Designing an antibody Fv against a DUF600 family protein from Actinopolymorpha

The binder covered a surface where a helix near the target's N-terminus lies beside strands and their connecting turn, with hydrophobic side chains in the middle and acidic ones around the rim. All structures and binding effects described here came from computational models and their assessment, with nothing measured.

Target sequence: MADQADLYQQIGQALVDELPEDGWESVKVTCYMVTVVTEFRGTLVRSGGEEDFTPPAATIYYPFKQLREETYEPGKGAWFTATFRMSATGSFSIDYDYDSKPDLRPEPLDETWFDDLETYPRDPELIPAWMPRPDR

Starting Fv: VH: QVQLVQSGAEVKKPGSSVKVSCKASGGSFRKYLYSWVRQAPGQGLEWMGGILLIRGITNYAQKFQGRVTITADESTSTAYMELSSLRSEDTAVYYCAREGLLAMSSDAIWGQGTMVTVSS VL: DIQMTQSPSTLSASVGDRVTITCRASRDVDNNLAWYQQKPGKAPKLLIYLAYYLKSGVPSRFSGSGSGTEFTLTISSLQPDDFATYYCQQFDEDGIYTFGGGTKVEIK

Predicted structure:
């Protein structure tokens, strides 16, 4: 199993490789993931305010996928949204949302949700009401 | 495997300066934070400062501001710490440490330490 | 710079004891706190990062807890290899690291 610290460092390094050497204060990357359906959105903070940032999706996909596998909680499942933040000085945080509907556009097919539940099972009472189920 | 090799022990007189080197083996020197930490005999660890070339950042602990200068030579993969106006209480082992880009210490690698003795 | 207050400074314990070491930060540092072990003549060795996570190869008897300003390192059942000095270390948003004063764990 990969050390979670190694995965965080891979994400941070991939972001820094795409960012200017200076002139930014922080960056935020949001990962929405359901099986193979994945979307990344980014925000960069400069002295003048926030702006859109296109994350290096191909480079950060594997670290986020591995984090999803490493943070699977038996009964509760796997998160659908992860938010990674880092500052220019190297401080960082990561937050996981296991229960809110991920903001994926277009909406994934029902089969995508079924496949995710098969890979990352949840107790039936902990499956979010909005989530498609195979017997509904 | 990355190793940090520091320069040898030094004996200095009060009022002089010392410059300790820390040579990193392996690549990607500019992508890591190189920190300097000292430990006086029988005392705790004190972080002195660090340099991160890829971000153009050099930071110093308030206690050492004005007396410490941290530099790096990317072409030789070597970090340097210079402490000026030495006093007897600066007698300590001086460590360099390499850390990952993110500040969580998980990838920290330490040099062997350099004893600096300040005496008349 | 953030001040880190570590207690106790010295602790006497026997093999098998539960040992608890505390660090207090002068302001909220989220979970940006590490715990180090140091033995005489050696460089410090990382035990726990981000307040909670065990470094690979560190025994499961070590655990970290706390957030914000109060943090605890616990050794559930002290072993002979655990007699050492322990330091917390914090990283702030200005890029400054700060060590706690250390806790020496001695054999009783």

HC and LC denote the binder's heavy and light chains, each numbered sequentially. At the start, CDR-H3 occupied the centre, with HC L101, L102 and M104 against the target's helix and strands. HC R30 and K31 formed salt bridges with target E21 and D17, while LC Y49 and L50 covered the region around target A5 and Y8.

The first design, HC D107S, left predicted binding essentially unchanged. The aspartate had sat near the like charge of target D6, and the serine only grazed target Q9. Any repulsion was apparently minor, and the starting sequence was kept.

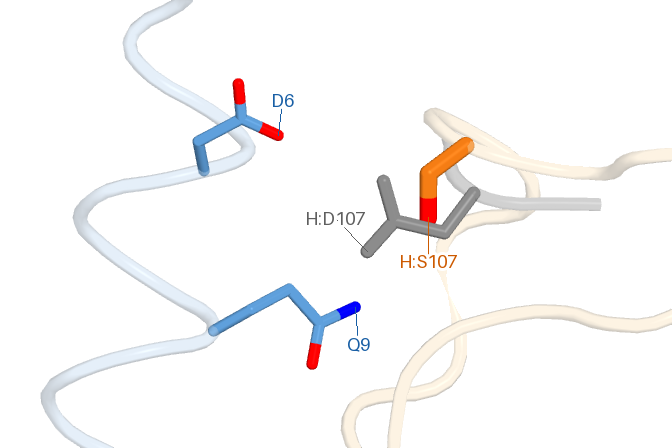
HC D107S near target D6 and Q9, with the old side chain in gray, the new one in orange and target residues in blue. Only one of the repeated predictions is pictured each time, with dashes for its possible hydrogen bonds; some don't hold up in repeat predictions, and the text doesn't count them.

HC L53I, in CDR-H2, was about as likely to bind as the start, by the model. The leucine had brushed target E21, whereas the isoleucine had no persistent partner. LC F91 picked up contact with target G90, but the substitution was not retained.

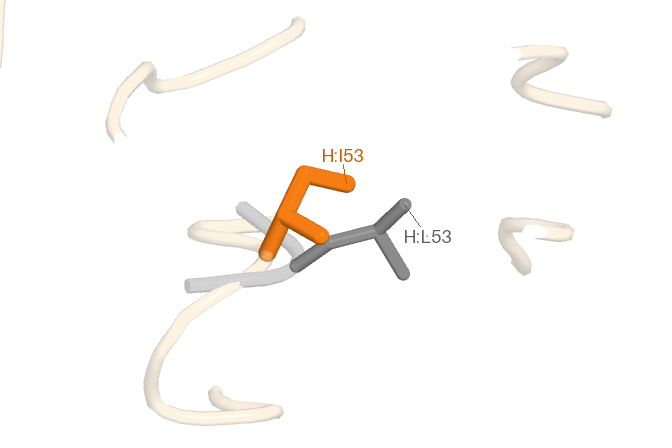
HC L53I, with no target residue close enough to draw.

HC L101G brought a large predicted loss. The leucine had rested on target Q13, V16 and M86, its backbone hydrogen-bonded to Q9, and with glycine the model could not place the binder reliably. Removing the side chain probably sacrificed hydrophobic burial and loosened CDR-H3.

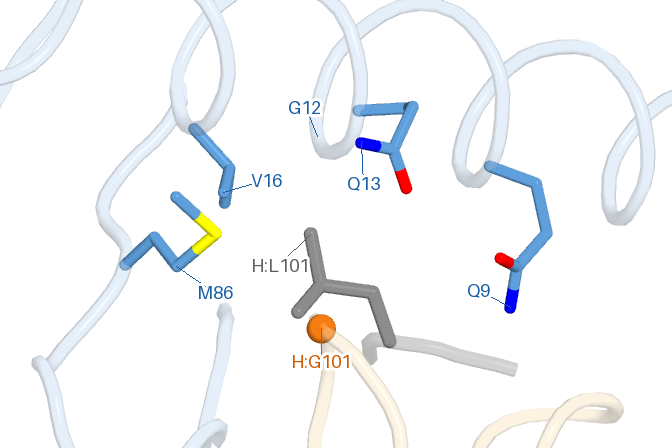
HC L101G with target Q9, G12, Q13, V16 and M86.

With HC L101F, the modelled interface improved. The phenylalanine kept the backbone bond to target Q9 and the contacts with V16 and M86, and exchanged Q13 for W24, A88 and G90. HC R55 also gained a hydrogen bond to the backbone of target P20. The ring seemed to span the hydrophobic patch between helix and turn more fully, and this became the best design so far.

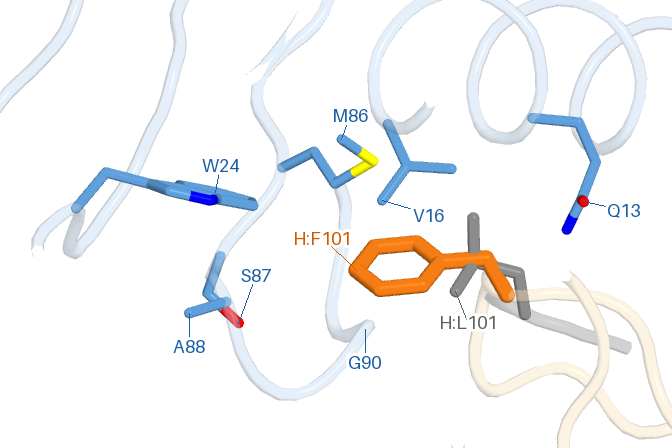
HC L101F among target Q13, V16, W24, M86, A88 and G90.

HC R55E made no appreciable difference to predicted binding. The arginine had hydrogen-bonded to the backbone of target P20 and E21 and lain against W24. The glutamate instead hydrogen-bonded to W24 and packed against W24 and A88, which may have compensated. Arginine stayed.

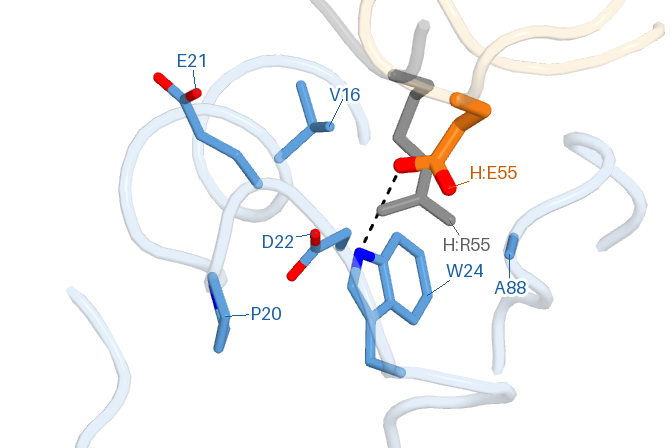
HC R55E beside target P20, E21, W24 and A88.

LC N32F, in CDR-L1, was likewise neutral in the model. The asparagine had made no lasting contact, and the ring reached target S91 and F92, but HC M104 came away from target A5, Y8 and Q9. The changes may have cancelled, and the substitution was set aside.

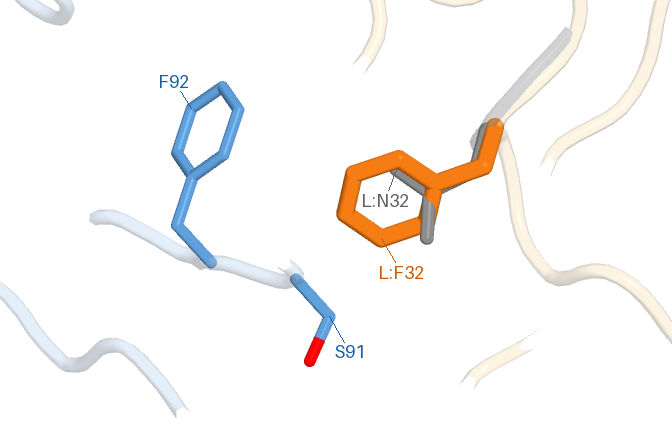
LC N32F next to target S91 and F92.

HC L102Y was far less likely to bind, by the model. The leucine had nestled between target Y8, Q9 and G12 on the helix and F84, M86 and F92 on the strands, with a backbone hydrogen bond to Q9. Tyrosine gave no trustworthy pose, perhaps because its ring and hydroxyl could not fit this greasy pocket.

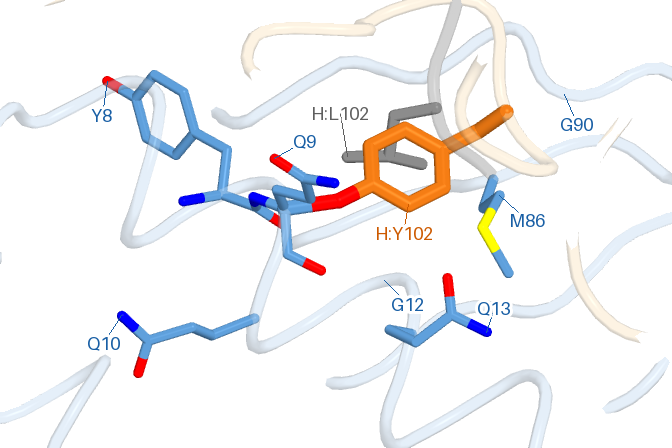
HC L102Y with target Y8, Q9, G12, Q13 and M86.

HC L33A, in CDR-H1, produced a predicted gain. Neither leucine nor alanine made steady contact with the target, although HC L52 now lay against target T89. The smaller side chain may have let neighbouring loops settle differently, but the contacts do not establish this. It joined HC L101F in the best design so far.

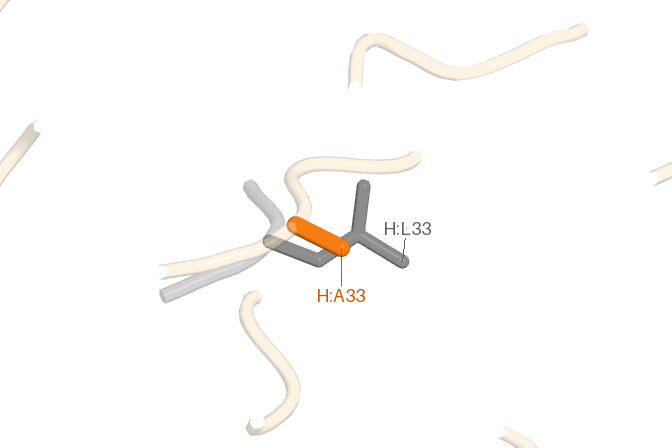
HC L33A, with no target residue within drawing range.

With HC L102N, predicted binding was much weaker. The leucine's packing against helix and strands gave way to an uncertain pose. Asparagine is close to leucine in size and branching, so the likely problem was burying a polar amide among target F84, M86 and F92.

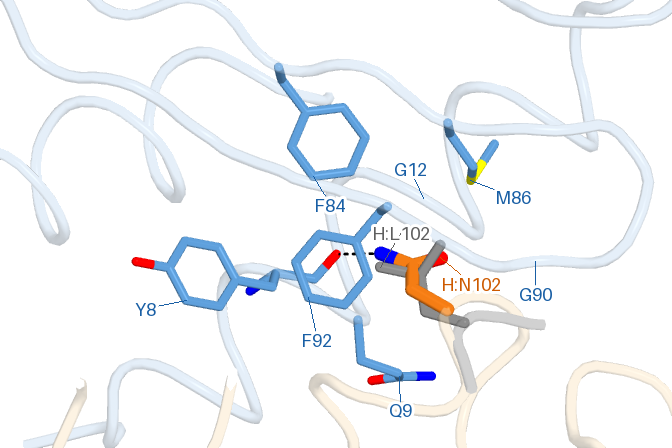
HC L102N with target Y8, Q9, G12, F84, M86 and F92.

HC L102T also made the modelled interface deteriorate sharply, leaving no dependable pose. Threonine is shorter than leucine, β-branched and partly polar, and presumably could not fill the same pocket. Leucine remained.

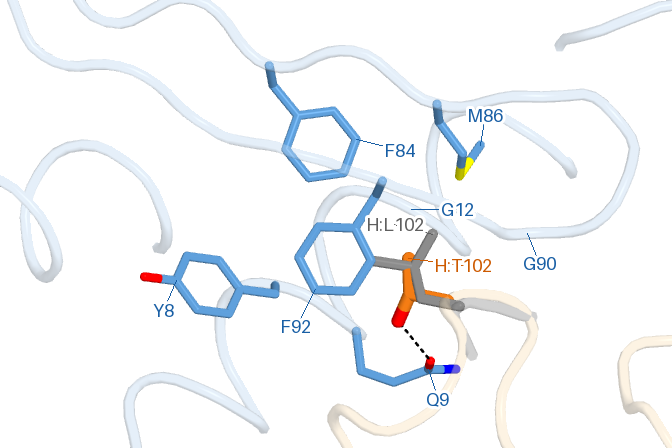
HC L102T facing target Y8, G12, F84, M86 and F92.

LC S56G, in CDR-L2, was predicted to bind much more tightly. The serine had touched target D3 and hydrogen-bonded to it through the backbone, and glycine kept only that bond. Elsewhere, LC K55 gained contact with target A5, LC Y49 with target F92, and HC R55 bonded to the backbone of target A88. Hydrogen bonds from LC Y49 to target A5 and from LC E93 to target T89 were lost. Glycine's conformational freedom may have allowed the Fv to reseat, and the best design so far now carried it alongside HC L33A+L101F.

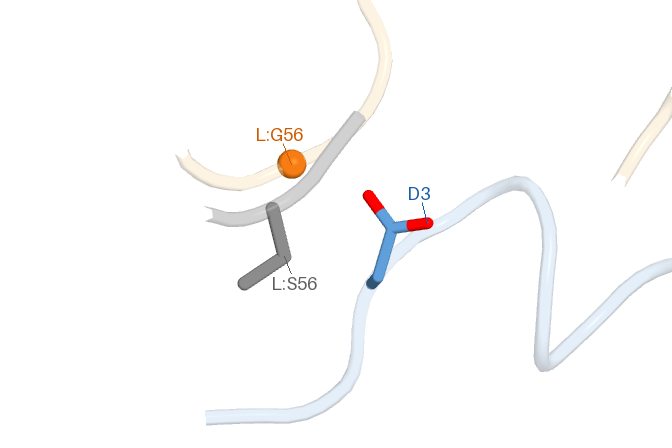
LC S56G beside target D3.

LC G95F, in CDR-L3, gave a large predicted loss. Both residues merely skimmed target T89, so the ring added little. HC R55 lost its bond to the backbone of target W24, and HC S105 left target Q9 and F92, while HC K31 gained packing on target D17 and HC M104 on target A5 and Y8. The damage looked indirect, possibly from a bulky residue disturbing the loops.

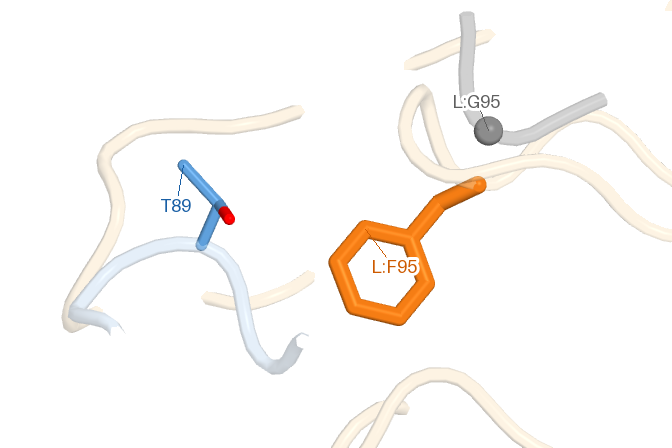
LC G95F near target T89, with the old binder superimposed on the new pose.

The reversion HC F101L was predicted to bind far more weakly. Leucine kept the bond to target Q9 and touched Q13 and V16, but gave up the ring's contacts with M86, A88 and G90. HC L102 also lost target G12, and HC S106 its hydrogen bond to target Q9. This supported the idea that the larger side chain helped seat the whole loop.

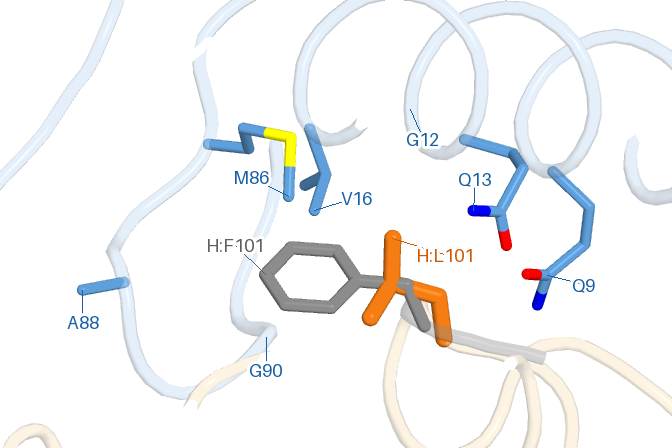
HC F101L with target Q9, Q13, V16, M86, A88 and G90.

For HC R55Y, the modelled interface deteriorated greatly. By now the arginine was hydrogen-bonded to the backbone of target E21, W24 and A88. Tyrosine packed on E21 and W24 and bonded to W24, but lost that network. HC S105 and S106 released target Q9, despite new contacts from HC F101 and M104. Since glutamate had been tolerated earlier, the rigid ring may have mattered more than the missing positive charge, though the two were tested in different backgrounds.

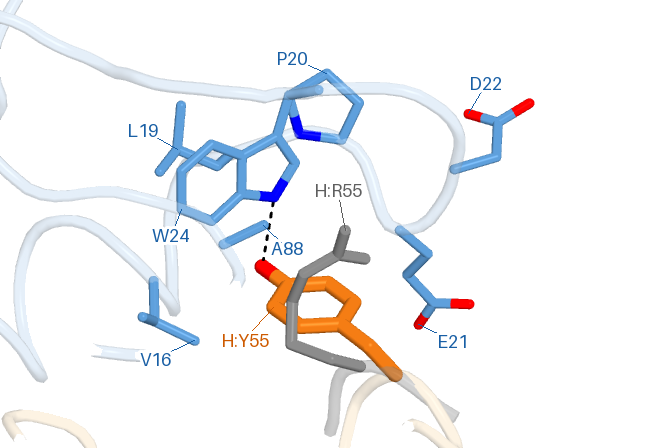
HC R55Y beside target P20, E21, W24 and A88.

HC L102T, tried in the current background, was again far less likely to bind, by the model. No reliable pose replaced the leucine's contacts with helix and strands, so the gains elsewhere had evidently not made this pocket dispensable.

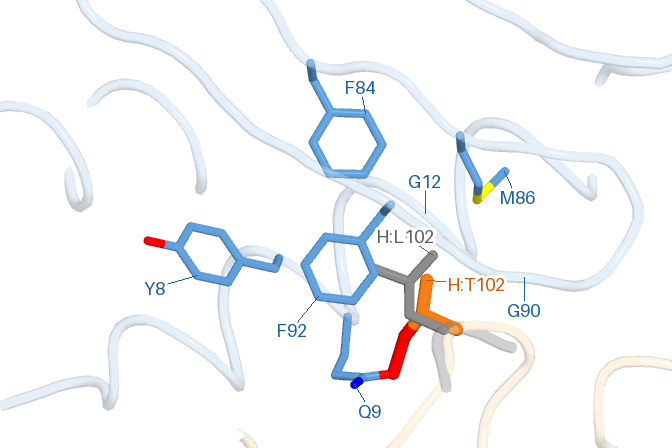
HC L102T with target Y8, Q9, G12, F84, M86 and F92.

HC A103S made predicted binding much weaker. The backbone-to-backbone hydrogen bond with target G90 survived, but HC K31 lost its salt bridge to target D17, HC R55 its packing on target A88, and HC S105 its bond to target Q9. HC M104 returned to target A5, Y8 and Q9. A hydroxyl so near the target's turn may have shifted the binder, although the local contacts showed no cause.

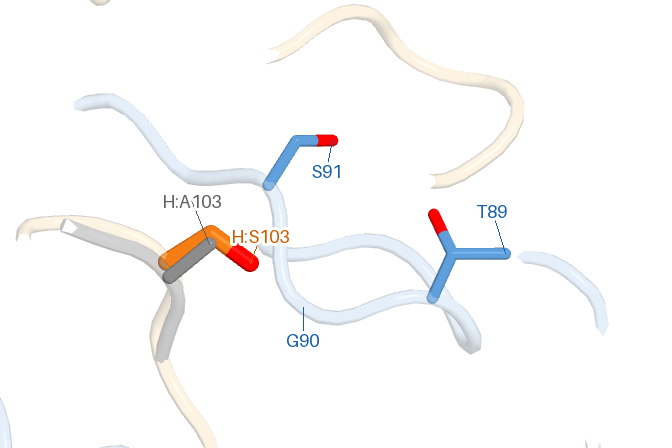
HC A103S next to target T89, G90 and S91.

The best design overall was HC L33A+L101F with LC S56G. Its modelled interface was confident, and it was predicted to bind much more tightly than the start.

Final Fv: VH: QVQLVQSGAEVKKPGSSVKVSCKASGGSFRKYAYSWVRQAPGQGLEWMGGILLIRGITNYAQKFQGRVTITADESTSTAYMELSSLRSEDTAVYYCAREGFLAMSSDAIWGQGTMVTVSS VL: DIQMTQSPSTLSASVGDRVTITCRASRDVDNNLAWYQQKPGKAPKLLIYLAYYLKGGVPSRFSGSGSGTEFTLTISSLQPDDFATYYCQQFDEDGIYTFGGGTKVEIK

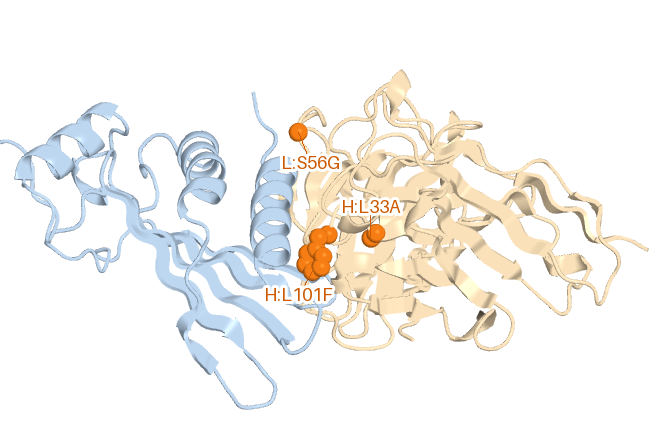
The final complex, with the target in pale blue, the binder in pale orange and side chains that differ from the start as orange spheres.

For this target, the predictions favor a hydrophobic CDR-H3 tip between helix and strands. HC 102 called for leucine in the pocket lined by target Y8, F84, M86 and F92, where tyrosine, asparagine and threonine all fared badly. HC 101 preferred phenylalanine across target V16, M86 and A88 to anything smaller that was tried. HC 103 did better as alanine than serine against target G90. Hydrogen bonds from HC S105 and S106 to target Q9 accompanied the best design, and one or both vanished in several predicted losses.

At the rim, the favored model paired HC R30, HC K31 and LC K55 with target E21, D17 and D3, though those salt bridges were never tested directly. HC 55 suited a flexible polar side chain beside target W24. Small residues were favored at HC 33, LC 56 and LC 95, and the predictions argue against adding an aromatic ring at LC 95 or HC 55.